A nanobody against a Spo0E family phosphatase, mutant by mutant

The target, a Spo0E family sporulation regulatory protein-aspartic acid phosphatase from Metabacillus: MNSSISRYSNEKTELINRISSHKNELIAIGLAKGLNHPLTISQSQKLDKLILQYQKLMGMDHETSDQ

The starting nanobody: QVQLVESGGGLVQAGGSLRLSCAASESLLNYDLVGWFRQAPGPEREFVATIFTDTGVLYYRNSVKGRFTISRDNAKNTVYLQMNNMKPEDTAVYYCAALRVELGRRTRFKWYWGQGTQVTVSS

This is the structural model for those sequences.
Amino acid sequence: MNSSISRYSNEKTELINRISSHKNELIAIGLAKGLNHPLTISQSQKLDKLILQYQKLMGMDHETSDQ
Amino acid sequence: QVQLVESGGGLVQAGGSLRLSCAASESLLNYDLVGWFRQAPGPEREFVATIFTDTGVLYYRNSVKGRFTISRDNAKNTVYLQMNNMKPEDTAVYYCAALRVELGRRTRFKWYWGQGTQVTVSS
């Protein structure tokens, strides 16, 4: 019980940290290359995937429940 | 309503200095990035100097490194740009900017801009 809860909490914290790191990287790339640059777009898409992963972990993704 | 108000622009001779201030109507920590952009006669605004509000990491446009220094005072909700050894190519309207990255189904950049302050460097 406590081990499973501790592991769940660690996964949440790791995803939050990855989201924050990718957000800052996206901002830096956008400043350097522009918002329309392929690298900026690619990084934005990676961040969107991490957000979706976080939402699924927290049970917040209502779109997937329709199927 | 978020408001950013610039001050400190003006006319300066080449080699001179100016200091810009930007007062925000709310905490700077509400944003992911704060800083300064500029627009000379031409198509686009370019970044000049920025601060990541969570880490304090600073970024400078290469052409201003060593001459310009960005700083902030979180207690006063104010961002500063100290511009030293100014050159004619620094002539532009300088804008205070703040960015909030809105997370959700799609990541969105929400920009907040001041009214701009003219900086003119004469030779």

The site lies on the target's helices, spanning Ser20 to Ala32 and Thr40 to Ile51, and includes Leu35 and Asn36 in the loop between them. It mixes greasy side chains with polar ones. Every structure and binding outcome here comes from computation, and none is measured.

Each mutant is built from and compared with the reference, the best design so far. That begins as the starting nanobody, which has no reliably modelled position on the target. Mutations are always in the binder, numbered sequentially rather than by an antibody scheme.

The first mutant combines Asp32 to Tyr in CDR1, Phe52 to Leu and Tyr59 to Trp in CDR2, and Arg106 to Ala in CDR3. It is predicted to be a worse binder than the reference. Two charges go and the aromatic rings are rearranged, but neither design docks convincingly, so no contact explains the loss.

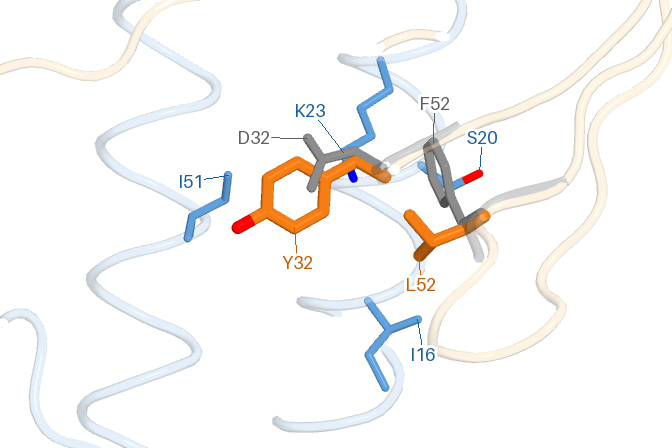
Phe52 to Leu and Asp32 to Tyr, with the old binder laid onto the new pose, showing old side chains in gray, new ones in orange and the target's Ile16, Ser20, Lys23 and Ile51 in blue. Only one of the repeated predictions is pictured each time, with dashes for its possible hydrogen bonds; the text follows the consensus of the predictions, so the two can differ.

With Leu29 to Asp in CDR1, the binder is expected to bind better, and this becomes the reference. A credible pose now appears, although Asp29 makes no lasting contact with the target. The benefit may be indirect, perhaps because a charged side chain favors a different loop shape.

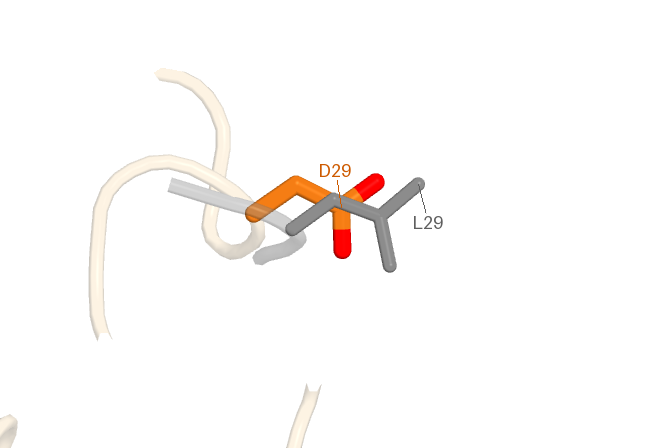
Leu29 to Asp, with no target residue near enough to draw.

Against that reference, Thr107 to Pro in CDR3 likely loses on predicted binding. Thr107 rests against the target's Leu47 and hydrogen bonds to its Asp48, including through the backbone. Proline has neither a hydroxyl nor a backbone NH, which may be why the pose becomes uncertain.

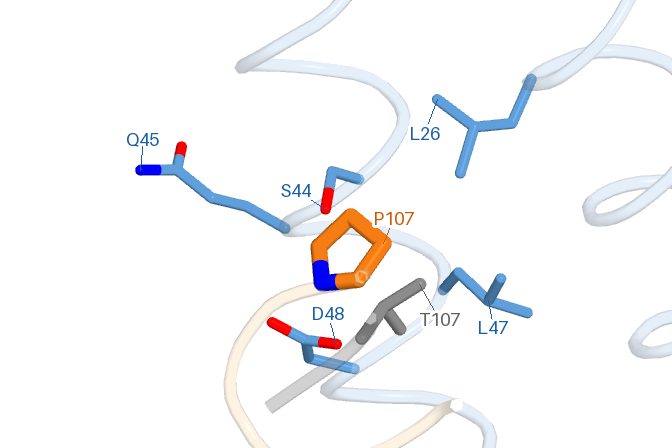
Thr107 to Pro, laid onto the earlier pose, beside the target's Leu26, Ser44, Leu47 and Asp48.

Think of Thr107 to Arg as a predicted downgrade. Arginine could in principle pair with the target's Asp48, yet no dependable pose emerges. A long, flexible side chain seems a poor substitute for threonine's compact fit.

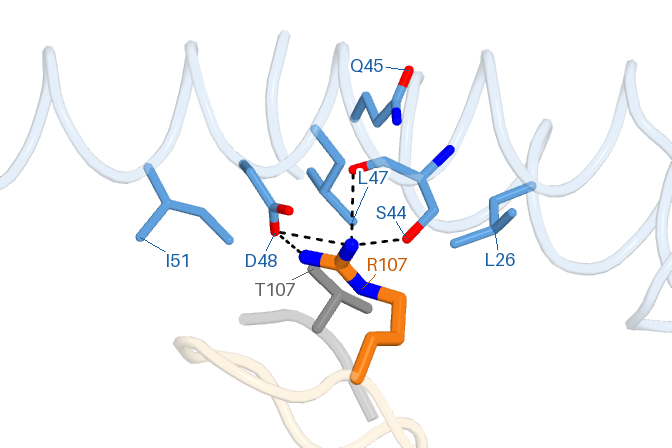
Thr107 to Arg near the target's Ser44, Leu47, Asp48 and Ile51.

The Arg106 to Lys mutant is modelled as about as good a binder as the reference, which stays. Both residues are positive and only graze the target's Asp48, so little changes.

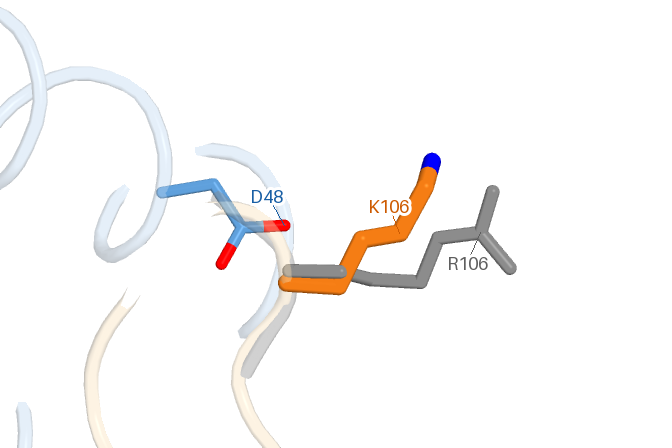
Arg106 to Lys beside the target's Asp48.

With Trp111 to Phe in CDR3, predicted binding is far better, and the mutation is kept. Tryptophan brushes the target's Leu31 and Leu35, while phenylalanine brushes only Leu35. Those slight contacts do not explain such a gain, though the smaller ring may let the loop settle more comfortably.

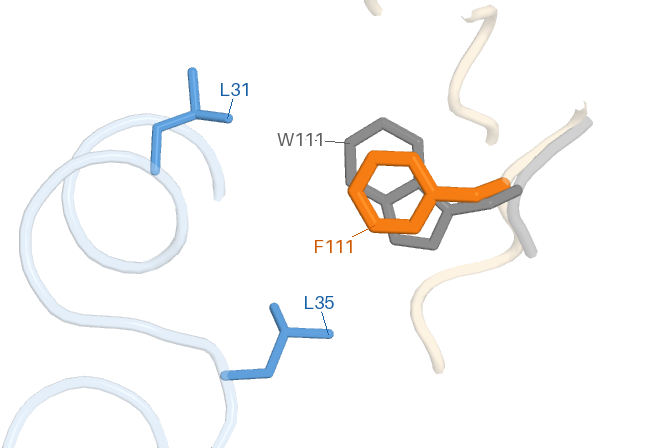
Trp111 to Phe near the target's Leu31 and Leu35.

Thr50 to Asn in CDR2 loses to the new reference in the predictions. Either residue just reaches the target's Leu31, but the binder's Thr107 stops packing against the target's Leu47. The more polar side chain may suit this greasy neighborhood less well and nudge the binder out of place.

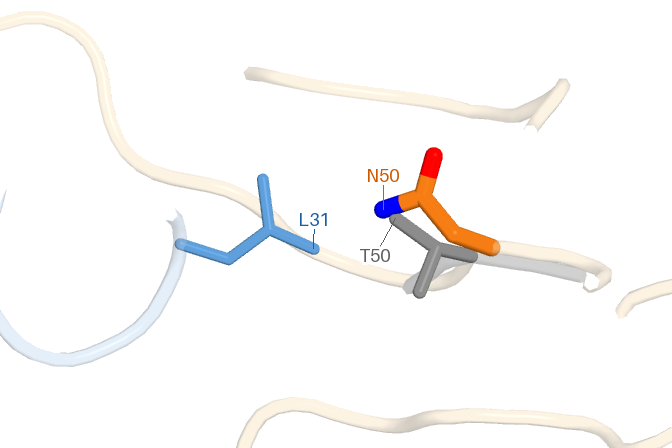
Thr50 to Asn beside the target's Leu31.

Thr107 to Pro, now tried alongside Phe111, comes out as a large predicted downgrade. Proline settles against the target's Leu26, giving up the Leu47 packing and Asp48 hydrogen bonds, and the binder's Tyr59 leaves the target's Leu31. In this setting, the new contact apparently cannot repay those losses.

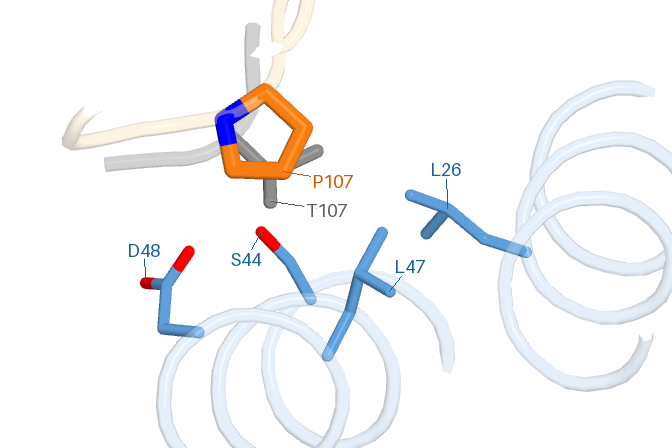
Thr107 to Pro among the target's Leu26, Ser44, Leu47 and Asp48.

A mutant with Asp32 to Arg, Leu33 to Met, Arg105 to Trp and Thr107 to Ser is predicted to be a far worse binder, and it has no reliable pose. In the reference, Asp32 forms a salt bridge with the target's Lys23, and Leu33 lies against the target's Ile27 and Leu31. Putting a positive charge next to that lysine is a plausible culprit, but the four mutations cannot be separated.

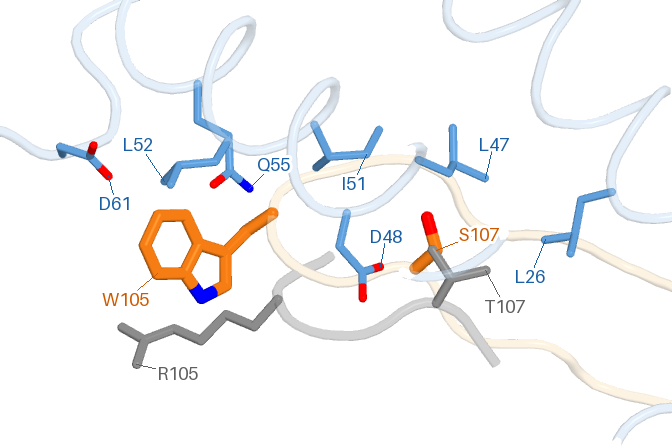
Thr107 to Ser and Arg105 to Trp, laid onto the earlier pose, near the target's Leu47, Asp48, Ile51 and Gln55.

With Leu33 to Met, Leu103 to Met, Arg106 to Ile and Phe111 to Leu together, the binder is expected to bind far worse. Leu103, in CDR3, normally fits against the target's Leu47 and Ile51. All the replacements are hydrophobic, yet the docking becomes uncertain, suggesting that greasiness alone is not enough.

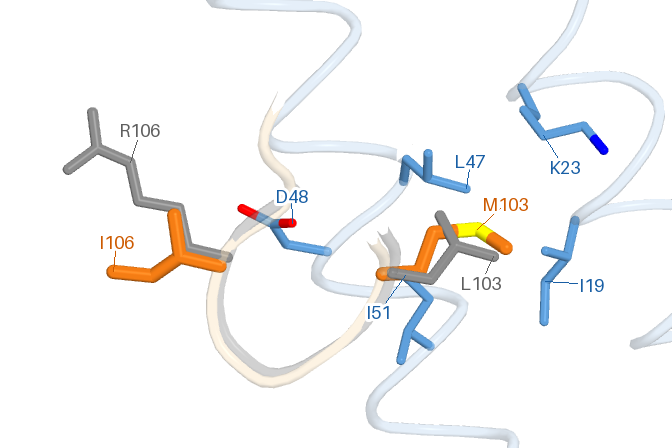
Leu103 to Met and Arg106 to Ile near the target's Ile19, Lys23, Leu47, Asp48 and Ile51.

On its own, Leu103 to Ile also trails the reference on computed binding. Isoleucine keeps the target's Ile51 but misses its Leu47, and the binder's Leu33 comes away from the target's Leu31. The two side chains are isomers, so the cost probably comes from branching closer to the backbone.

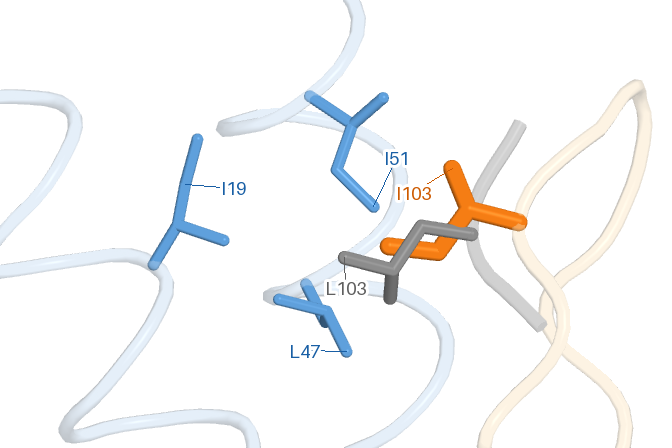
Leu103 to Ile beside the target's Ile19, Leu47 and Ile51.

Arg100 to Lys in CDR3 reads as a neutral mutation for predicted binding and is not kept. The charge is preserved, and neither side chain steadily touches the target.

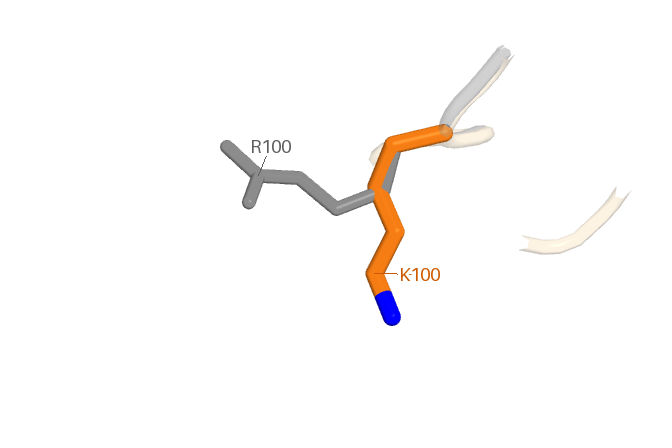
Arg100 to Lys, with no target residue within drawing range.

The Thr107 to Leu mutant is modelled as a far worse binder than the reference, with no convincing placement. Leucine might seem a natural partner for the target's Leu47, but it is bulkier than threonine and its side chain cannot hydrogen bond to the target's Asp48. This pose appears to need something small and polar here.

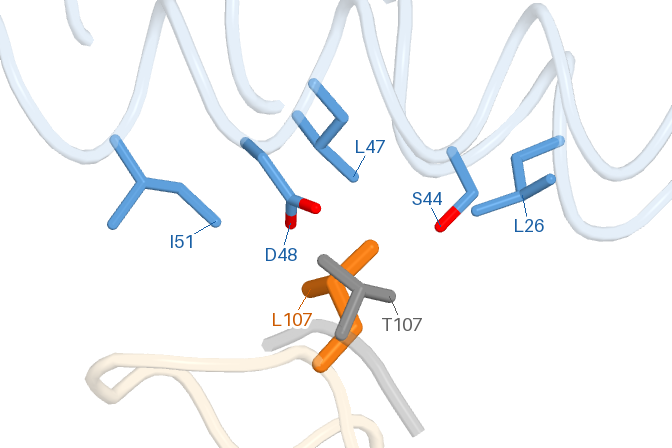
Thr107 to Leu among the target's Leu26, Ser44, Leu47, Asp48 and Ile51.

With Leu99 to Val in CDR3, predicted binding is far weaker. Leu99 packs against the target's Ile27, and the mutant no longer docks reliably. Valine is one carbon shorter and may simply fall short of that partner.

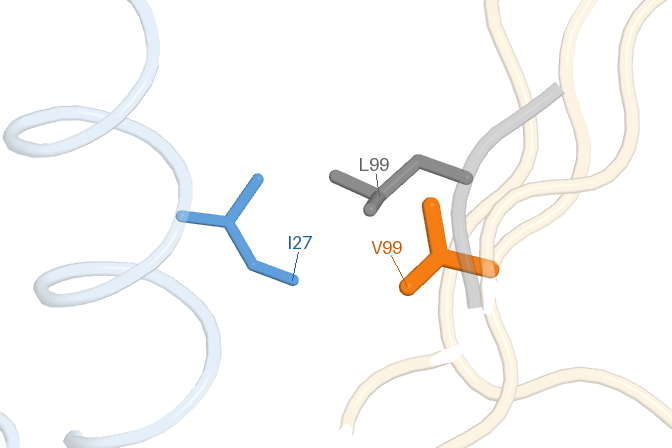
Leu99 to Val beside the target's Ile27.

Leu28 to Thr, Leu33 to Gly, Glu102 to Leu and Thr107 to Pro together win on predicted binding, and all four enter the reference. The pose shifts. Pro107 now sits against the target's Leu26, Leu35 and Ser44 in place of Leu47 and Asp48. Gly33 gives up the packing on the target's Ile27 and Leu31, while positions 28 and 102 make no lasting contact before or after.

Elsewhere, the binder's Phe109 trades the target's Leu26 for Gly30 and Leu31, and the binder's Thr55 gains a hydrogen bond to the target's Asn24. The binder's Tyr59 and Leu103 let go of the target's Leu31 and Ile51, respectively. Proline lost twice alone, so its fit seems to depend on its companions. Removing the side chain at 33 may make room for the shift, but no mutation can be credited individually.

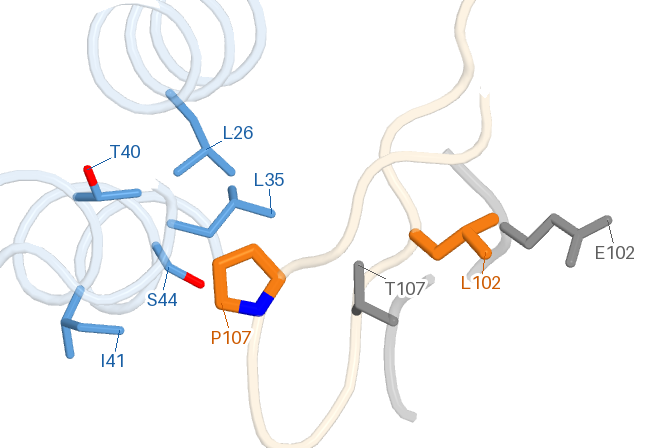
Thr107 to Pro and Glu102 to Leu, with the old binder laid onto the new pose, near the target's Leu26, Leu35, Thr40, Ile41 and Ser44.

Think of Phe52 to Thr, Asp54 to Glu, Leu99 to Ala and Phe109 to Gln as a large combined downgrade in predicted binding, leaving no trustworthy pose. In the reference, Phe52, Leu99 and Phe109 all press on the target's Ile27, while Asp54 bonds to the target's Ser20, Asn24 and Lys23. Shrinking or making polar all three nonpolar residues probably undoes that cluster, although the longer acid could also contribute.

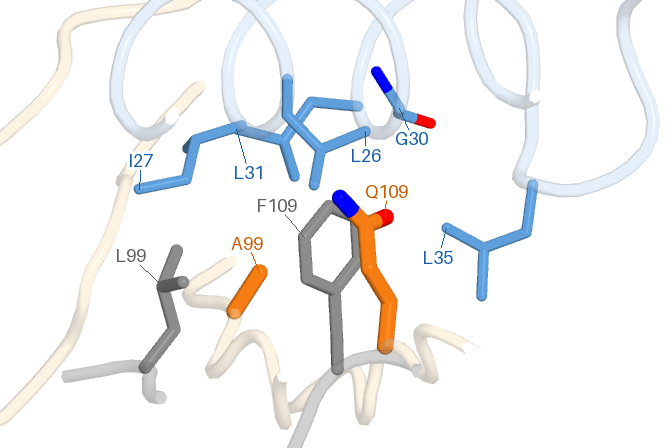
Phe109 to Gln and Leu99 to Ala near the target's Leu26, Ile27, Gly30, Leu31 and Leu35.

The Arg106 to Asn mutant is predicted to be a worse binder than the reference. In the shifted pose, Arg106 hydrogen bonds to the target's Asn36. Asparagine makes no steady contact, presumably because it is too short.

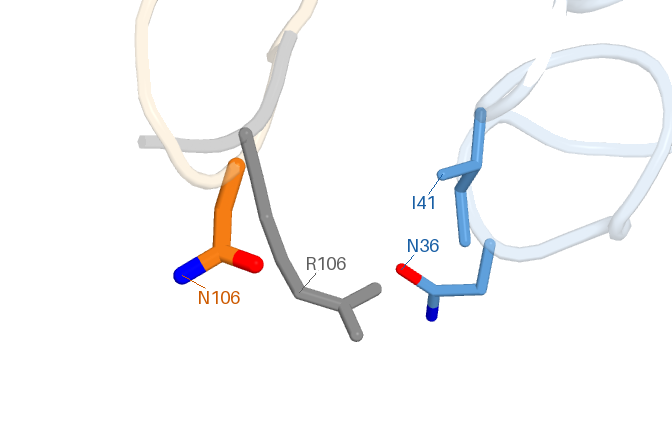
Arg106 to Asn near the target's Asn36 and Ile41.

The best design overall carries Thr28, Asp29, Gly33, Leu102, Pro107 and Phe111. It is predicted to bind far better than the starting nanobody, with moderate confidence in its interface.

Its sequence: QVQLVESGGGLVQAGGSLRLSCAASESTDNYDGVGWFRQAPGPEREFVATIFTDTGVLYYRNSVKGRFTISRDNAKNTVYLQMNNMKPEDTAVYYCAALRVLLGRRPRFKFYWGQGTQVTVSS

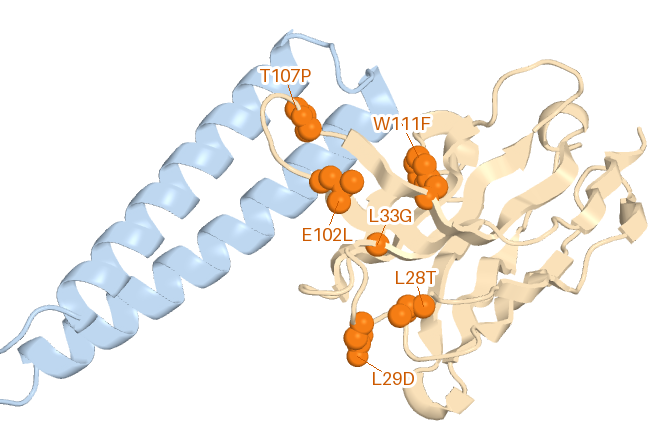
The final complex, with the target in pale blue, the binder in pale orange and side chains that differ from the start as orange spheres.

For this target, the predictions favor a well-fitted nonpolar cover over its Ile27 and Leu31. The binder's Phe52, Leu99, Val101 and Phe109 surround Ile27, while Phe109 and the framework's Phe37 and Phe47 meet Leu31. Nearby, the binder's Tyr59 packs on the target's Ala28 and hydrogen bonds to its backbone, and Leu103 reaches the target's Leu47.

At the polar edge, the favored design sets Asp32 and Asp54 against the target's Lys23, with Asp54 and Thr55 hydrogen bonding to the target's Asn24. A long donor at binder position 106 reaches the target's Asn36. Position 107 depends on the pose, with threonine preferred beside the target's Asp48 and proline fitting by its Leu26 and Leu35 after the shift. Asp29 and Phe111 help despite little direct contact.

The predictions argue against shortening Leu99 or Arg106, changing the branching of Leu103, placing asparagine at 50, or putting a large side chain at 107 in the earlier pose. Reversing the charge at 32 and removing the rings at 52 and 109 also look risky, though these are tested only in combinations.